Swaps in an antibody Fv against a Planctomycetota phosphatase protein

The target is a tyrosine specific protein phosphatases domain-containing protein from Planctomycetota.

Target sequence: MVIDQILDNLFVGSCPVDYNDVESLKRAGITAVLNLQTDEDIASRDIHRSALETAYRRAGIQEIREPIRDFDYDHLRARLPEAVAELRRLLQNGHKVFVHCTAGMNRSPTVVIAYMHWVLGWDLYQAESHVYARHYCYPLTAAIASQPVPTFDESPSDPACESP

Starting Fv, numbered sequentially along each chain: VH: EVQLVESGGGLVQPGRSLRLSCTTSGFTFDKYVMSWFRQAPGKGLEWVGFILSEAHGSTAEYAAFVKGRFTISRDDSRSIAYLQMTSLKPEDTAVYYCSRNSYTRRYFDYWGQGTLVTVSS VL: DILMTQTPLSLSVTPGQPASISCKSSQSLLQVVFGDLLYWYLQKPGQSPQLLIYEASNRFSGVPERFSGSGSGTDFTLKIRRVEAEDVGVYYCMQNLMPPFTFGQGTKVEIK

Computed backbone of the complex, before any changes:
Amino acid sequence: MVIDQILDNLFVGSCPVDYNDVESLKRAGITAVLNLQTDEDIASRDIHRSALETAYRRAGIQEIREPIRDFDYDHLRARLPEAVAELRRLLQNGHKVFVHCTAGMNRSPTVVIAYMHWVLGWDLYQAESHVYARHYCYPLTAAIASQPVPTFDESPSDPACESP
Amino acid sequence: EVQLVESGGGLVQPGRSLRLSCTTSGFTFDKYVMSWFRQAPGKGLEWVGFILSEAHGSTAEYAAFVKGRFTISRDDSRSIAYLQMTSLKPEDTAVYYCSRNSYTRRYFDYWGQGTLVTVSS
Amino acid sequence: DILMTQTPLSLSVTPGQPASISCKSSQSLLQVVFGDLLYWYLQKPGQSPQLLIYEASNRFSGVPERFSGSGSGTDFTLKIRRVEAEDVGVYYCMQNLMPPFTFGQGTKVEIK
């Protein structure tokens, strides 16, 4: 399992598959997981969902699923606003959040970059550069740039990080 | 000076296995994604797969045509990447290249000279 | 998978004359922050590929000024202003937007 810290309360990486991986998330202080895997992804990795869910519950970790198809630009672009809205809600509720897909290469870094840009107000280049410096990835940032900044229902988002 | 040298190619019968090595020098190997490419005689280039650094869990990704038969690994202490090929087929006959991926510029800037694998009876 | 289509597949050029190679991708390679993730390689006879152009239009270190890249989105062009004997070989475009990384079929450039 890959786990990389992007901001104080925001982590990105690959999928947990067993108890040991959940224990690593607990040691990192993770309290919520945003899981971007589809049912097909989970099946292809031989993940025992009932055992993993039990491990999350025992660790006090909340899991939210927002399935996005891997390396599918149209699906990612369509689902990105909702995934970012869920990430925003978890962070506003005081969680340390781990955002993951299967390999951590495409979907999860794109969601994290989109959160930093749309919610925290980072310049998109600076958000990408910050993530690249901390995590090897192939994000599809055209899915962020090709659509308007979504409207989020609540109070203004957390203050953006000062500068990159 | 950045150098990448592939070795371990040769003539092998169908169904057999072969391990290629990519020996590197002149850069911080453990901070690079290492990739394998191939070129069948008289054909174009194909991506085979890559492996992340050990700092990122050494996760490997593969092209569909080799998935389940080829395994990429690395030894960061020796600055070597490996391509383990099993269940070799005549269509795997190619020159195999390794290359590094520039994290900050996202390009394959330096390539080895290649090693020829011939799969024939 | 992103399909990369090169035209022409073969090109015979008189020394000192210009050459132009087209590359089309099945989807946009444009990334707002990095630009177009399109790359040009030259494979000289008996040699490994060498990087010429990165991110559609930037010459790699040591590449002569006679080489230039242009285009955006799905349509890209490599130009050689005045072809020299050392420019013979096969030219490939490649996308590095996402795995699997895919190449064009190649354009063989020869001196006539």

All structures and binding outcomes here are computed predictions, not measurements.

1. VH K31, in CDR-H1, makes no lasting contact with the target, while VH N101, in CDR-H3, hydrogen-bonds to target Y138. How does VH K31V/N101I change affinity? Result: It probably lowers it sharply. The mutant cannot be placed reliably on the target. Isoleucine's side chain cannot hydrogen-bond, so losing the link to Y138 is a plausible cause, but the two swaps are not tested separately.

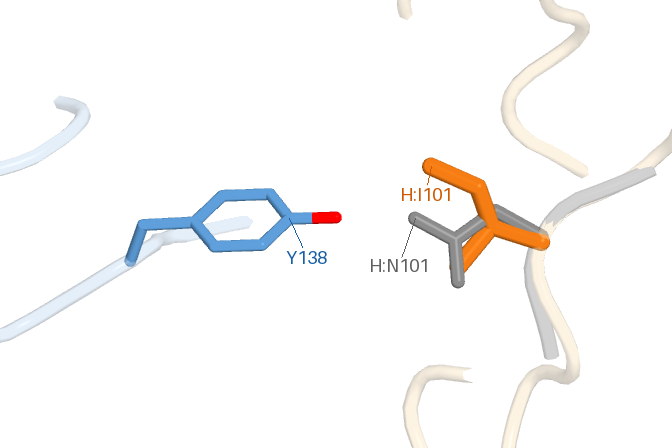
VH N101I near target Y138, with the mutant laid onto the earlier design's pose; the old side chain is gray, the new one orange and the target's residues blue. Throughout, dashed lines are the polar contacts of just the one model drawn; only those that persist from model to model count as bonds in the text.

2. VH V33, in CDR-H1, rests against target Y136. Does VH V33R bind more tightly or more loosely than the parent sequence? Result: Much more loosely, by prediction, and no dependable pose emerges. A long, charged arginine probably fits poorly where a compact hydrophobic side chain meets the tyrosine ring.

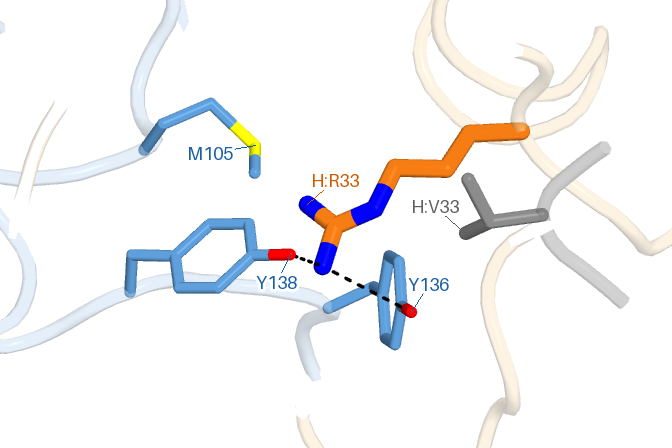
VH V33R with target M105, Y136 and Y138.

3. VH S53, in CDR-H2, has no consistent partner on the target. How would you rate VH S53F as a change to binding? Result: Harmful, most likely. The mutant's placement is uncertain, and no lost contact explains the decline. Phenylalanine may be too bulky for this part of the loop.

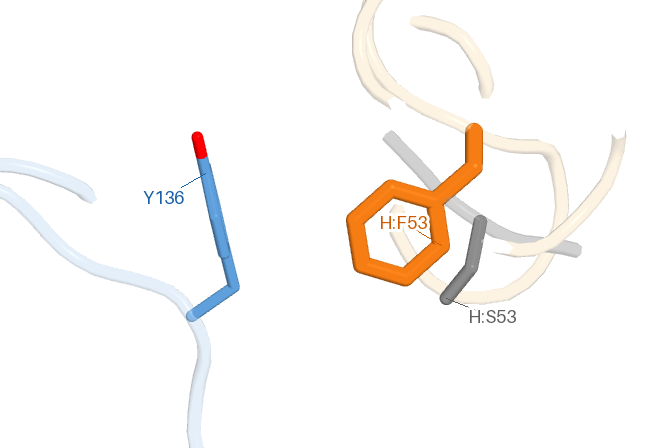
VH S53F with target Y136.

4. VL V33, in CDR-L1, lies against E128 in a target helix. What does VL V33L do to affinity? Result: It probably raises it substantially, and this mutant becomes the parent sequence. Leucine touches target E128, S129 and Y132, and its backbone hydrogen-bonds to E128. Nearby, VL V32 gains contact with target T141, while VL Q31 loses a hydrogen bond to the backbone of target P139. Leucine reaches one carbon farther than valine, which seems to let it cover more of the helix.

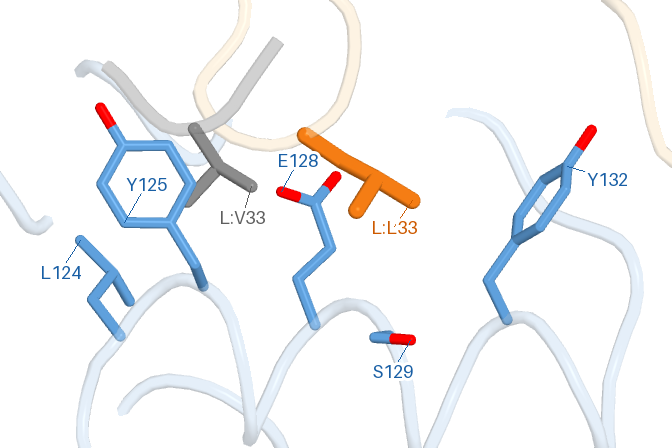
VL V33L with target L124, Y125, E128, S129 and Y132.

5. VH F50, in CDR-H2, contacts target M105 and Y138, and VL V32, in CDR-L1, contacts target L124, Y125 and T141. Is binding tighter or looser with VH F50W/VL V32W? Result: Looser, the prediction says. VH W50 keeps Y138 but loses M105, and VL W32 trades Y125 for A145. Elsewhere, VH L52 shifts from target Y136 to M105, VH H56 also meets M105, and VH N101 gains a hydrogen bond to Y138, which VL P99 stops touching. The large rings appear to rearrange the interface without improving its fit, though neither can be blamed alone.

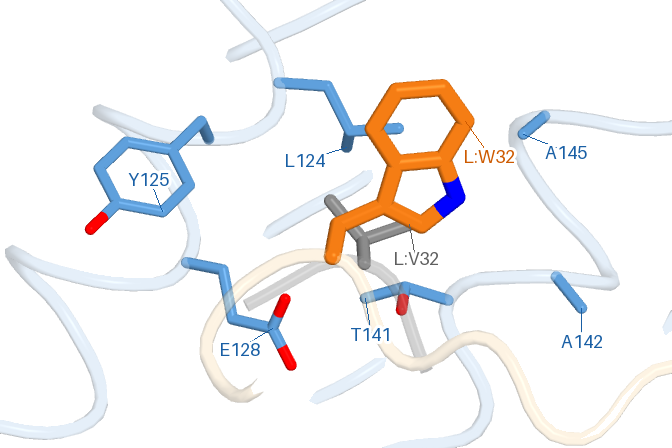
VL V32W with target L124, Y125, E128, T141, A142 and A145.

6. In CDR-H2, VH L52 sits against target Y136, and VH G57 only grazes target V2. How should VH L52E/G57P be rated for binding? Result: Very harmful, most likely. E52 touches target M105 and Y136, P57 still grazes V2, and VH H56 gains a hydrogen bond to target D4, so the contacts alone do not explain the drop. Burying a carboxylate beside methionine and tyrosine could be costly, as could replacing flexible glycine with rigid proline.

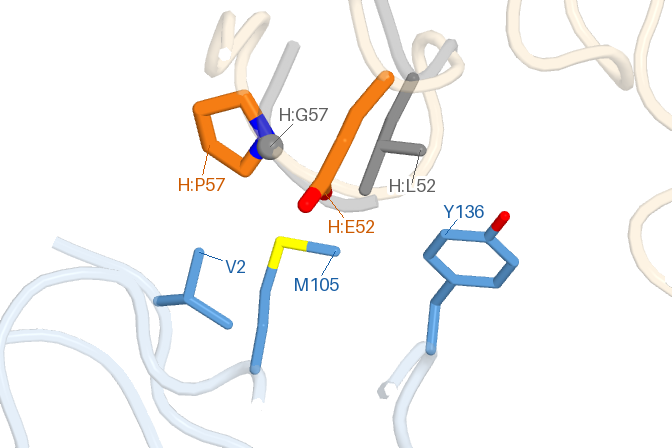
VH L52E/G57P with target V2, M105 and Y136.

7. VH V33 still leans on target Y136 in a parent sequence that now carries VL V33L. How does VH V33R change affinity in this setting? Result: It probably lowers it greatly, again leaving no trustworthy pose. The same outcome in two backgrounds supports the idea that arginine's size or charge is unwelcome beside Y136.

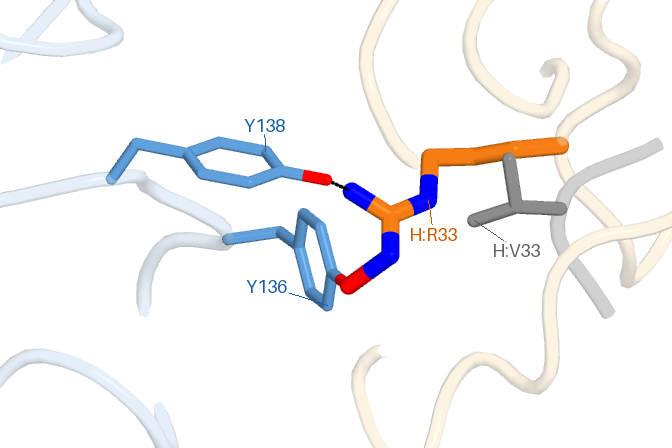
VH V33R with target Y136 and Y138.

8. VH H56, in CDR-H2, brushes target V2 and Y136, while VL Q31, in CDR-L1, hydrogen-bonds to target E128 and T141. Does VH H56N/VL Q31D tighten or loosen binding? Result: It is predicted to tighten it, and both swaps enter the parent sequence. N56 settles against Y136. D31 keeps a hydrogen bond to T141 but brings a negative charge near E128, which would normally be unfavorable. VH L52 gains contact with target M105, and VH N101 gains hydrogen bonds to Y136 and Y138. This closer fit around the tyrosines may outweigh the repulsion, but the credit cannot be divided between the swaps.

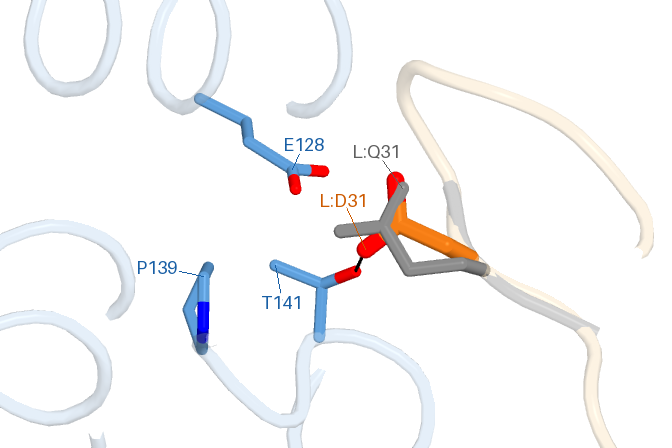
VL Q31D with target E128, P139 and T141.

9. VL D31 hydrogen-bonds to target T141 while sitting near the like-charged E128. How would you rate its neutral counterpart, VL D31N, for binding? Result: Harmful, most likely. Asparagine removes the like-charge pairing and hydrogen-bonds to E128, but gives up T141. The T141 bond, which both glutamine and aspartate make, may matter more than relief from the repulsion.

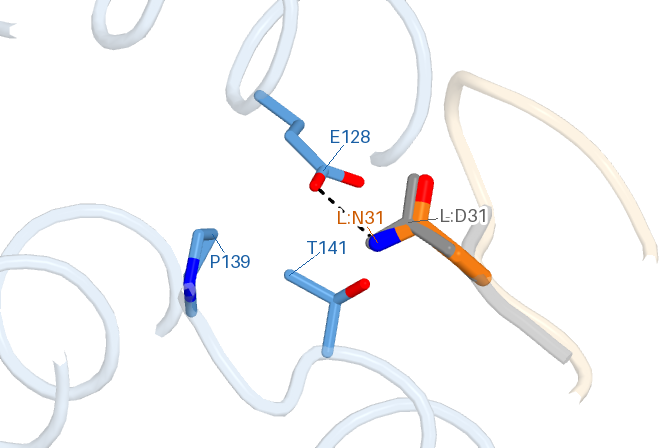
VL D31N with target E128, P139 and T141.

10. The parent sequence retains VL D31, bonded to target T141 and close to E128. What happens to affinity with VL D31H? Result: It probably falls steeply, and the mutant has no well-defined position on the target. Histidine's ring may be unable to fit here and still reach T141.

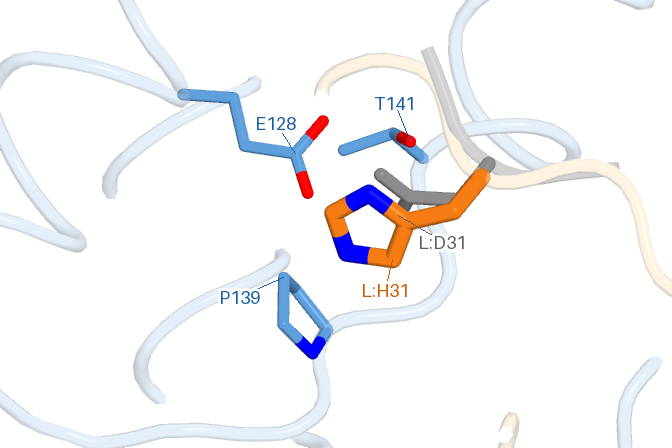
VL D31H near target E128, P139 and T141, with the mutant laid onto the earlier design's pose.

11. VH E54, in CDR-H2, has no regular contact with the target. Does VH E54Y bind more tightly or more loosely? Result: Neither; it is predicted to bind about as well, and the parent sequence stays. Tyrosine finds no stable partner either, so this side chain probably lies outside the interface.

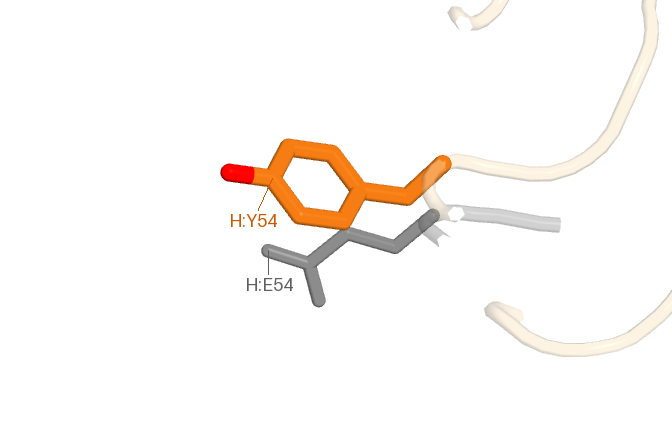
VH E54Y, with no target residue close enough to be drawn.

12. VH N56 lies against target Y136. How does VH N56S rate as a change to binding? Result: Neutral, most likely, and the swap is not kept. The smaller serine only skims target V2 and Y136, suggesting that close packing from this position contributes little.

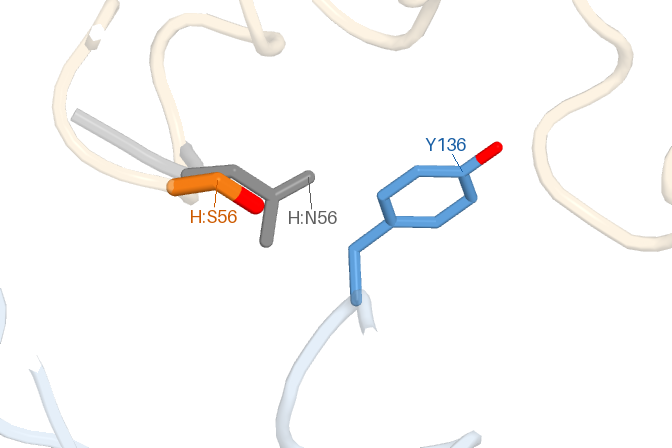
VH N56S with target Y136.

13. VH Y103, in CDR-H3, now makes only glancing contact with target Y132 and Y136. How does VH Y103L affect affinity? Result: It probably leaves it about unchanged, and tyrosine stays. Leucine just brushes Y132. Neither the ring nor its hydroxyl seems necessary at so peripheral a contact.

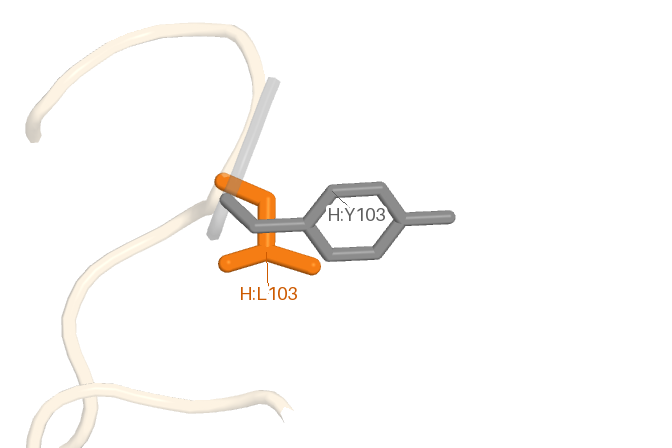
VH Y103L, with no target residue close enough to be drawn.

14. VH N56 remains in contact with target Y136. Is binding tighter or looser with VH N56E? Result: Neither; predicted binding is about the same, and the parent sequence stands. Glutamate loses the Y136 contact and approaches the like-charged target D4 without evident cost. With asparagine, serine and glutamate faring alike, this position is probably a tolerant edge of the interface.

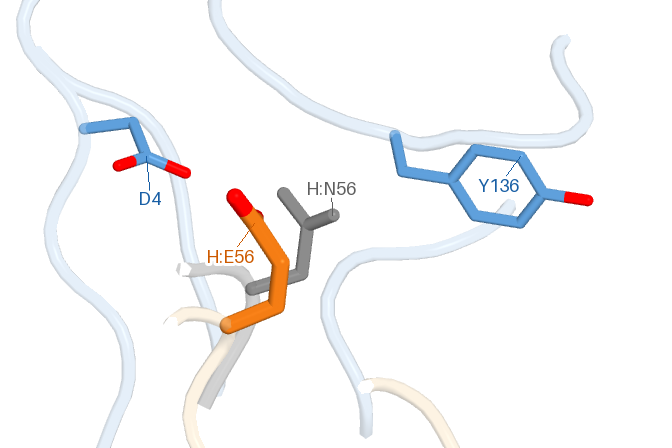
VH N56E with target D4 and Y136.

The best design overall carries VH H56N/VL Q31D/VL V33L and is predicted to bind far better than the starting Fv, with a confidently modelled interface.

Final sequence: VH: EVQLVESGGGLVQPGRSLRLSCTTSGFTFDKYVMSWFRQAPGKGLEWVGFILSEANGSTAEYAAFVKGRFTISRDDSRSIAYLQMTSLKPEDTAVYYCSRNSYTRRYFDYWGQGTLVTVSS VL: DILMTQTPLSLSVTPGQPASISCKSSQSLLDVLFGDLLYWYLQKPGQSPQLLIYEASNRFSGVPERFSGSGSGTDFTLKIRRVEAEDVGVYYCMQNLMPPFTFGQGTKVEIK

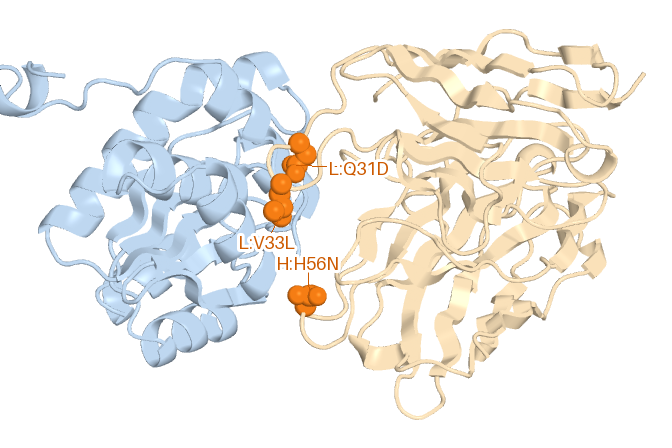
The whole final complex, with the target in pale blue, the binder in pale orange and the side chains that differ from the start as orange spheres.

The predictions favor a binder that covers two neighboring patches. On the target's loops, VH V33, F50 and L52 and VL P99 and F101 supply hydrophobic surfaces for M105, Y136 and Y138. VH N101 hydrogen-bonds to both tyrosines, and VH R106 lies against Y132 and Y138. VL L97 and M98 cover target L140, with M98 also reaching F71, though neither is varied here.

On the target's helices, the predictions favor leucine over valine at VL 33, where it spans Y125, E128, S129 and Y132. Beside it, VL V32 meets L124, Y125 and T141, and VL F34 meets Y132. VL 31 appears to need a side chain that hydrogen-bonds to T141, and aspartate serves despite the nearby E128. VH 54, 56 and 103 tolerate the alternatives tried on the final design.

The predictions argue against arginine at VH 33, phenylalanine at VH 53, and asparagine or histidine at VL 31. They also disfavor VH K31V/N101I, VH L52E/G57P and VH F50W/VL V32W, but only as pairs.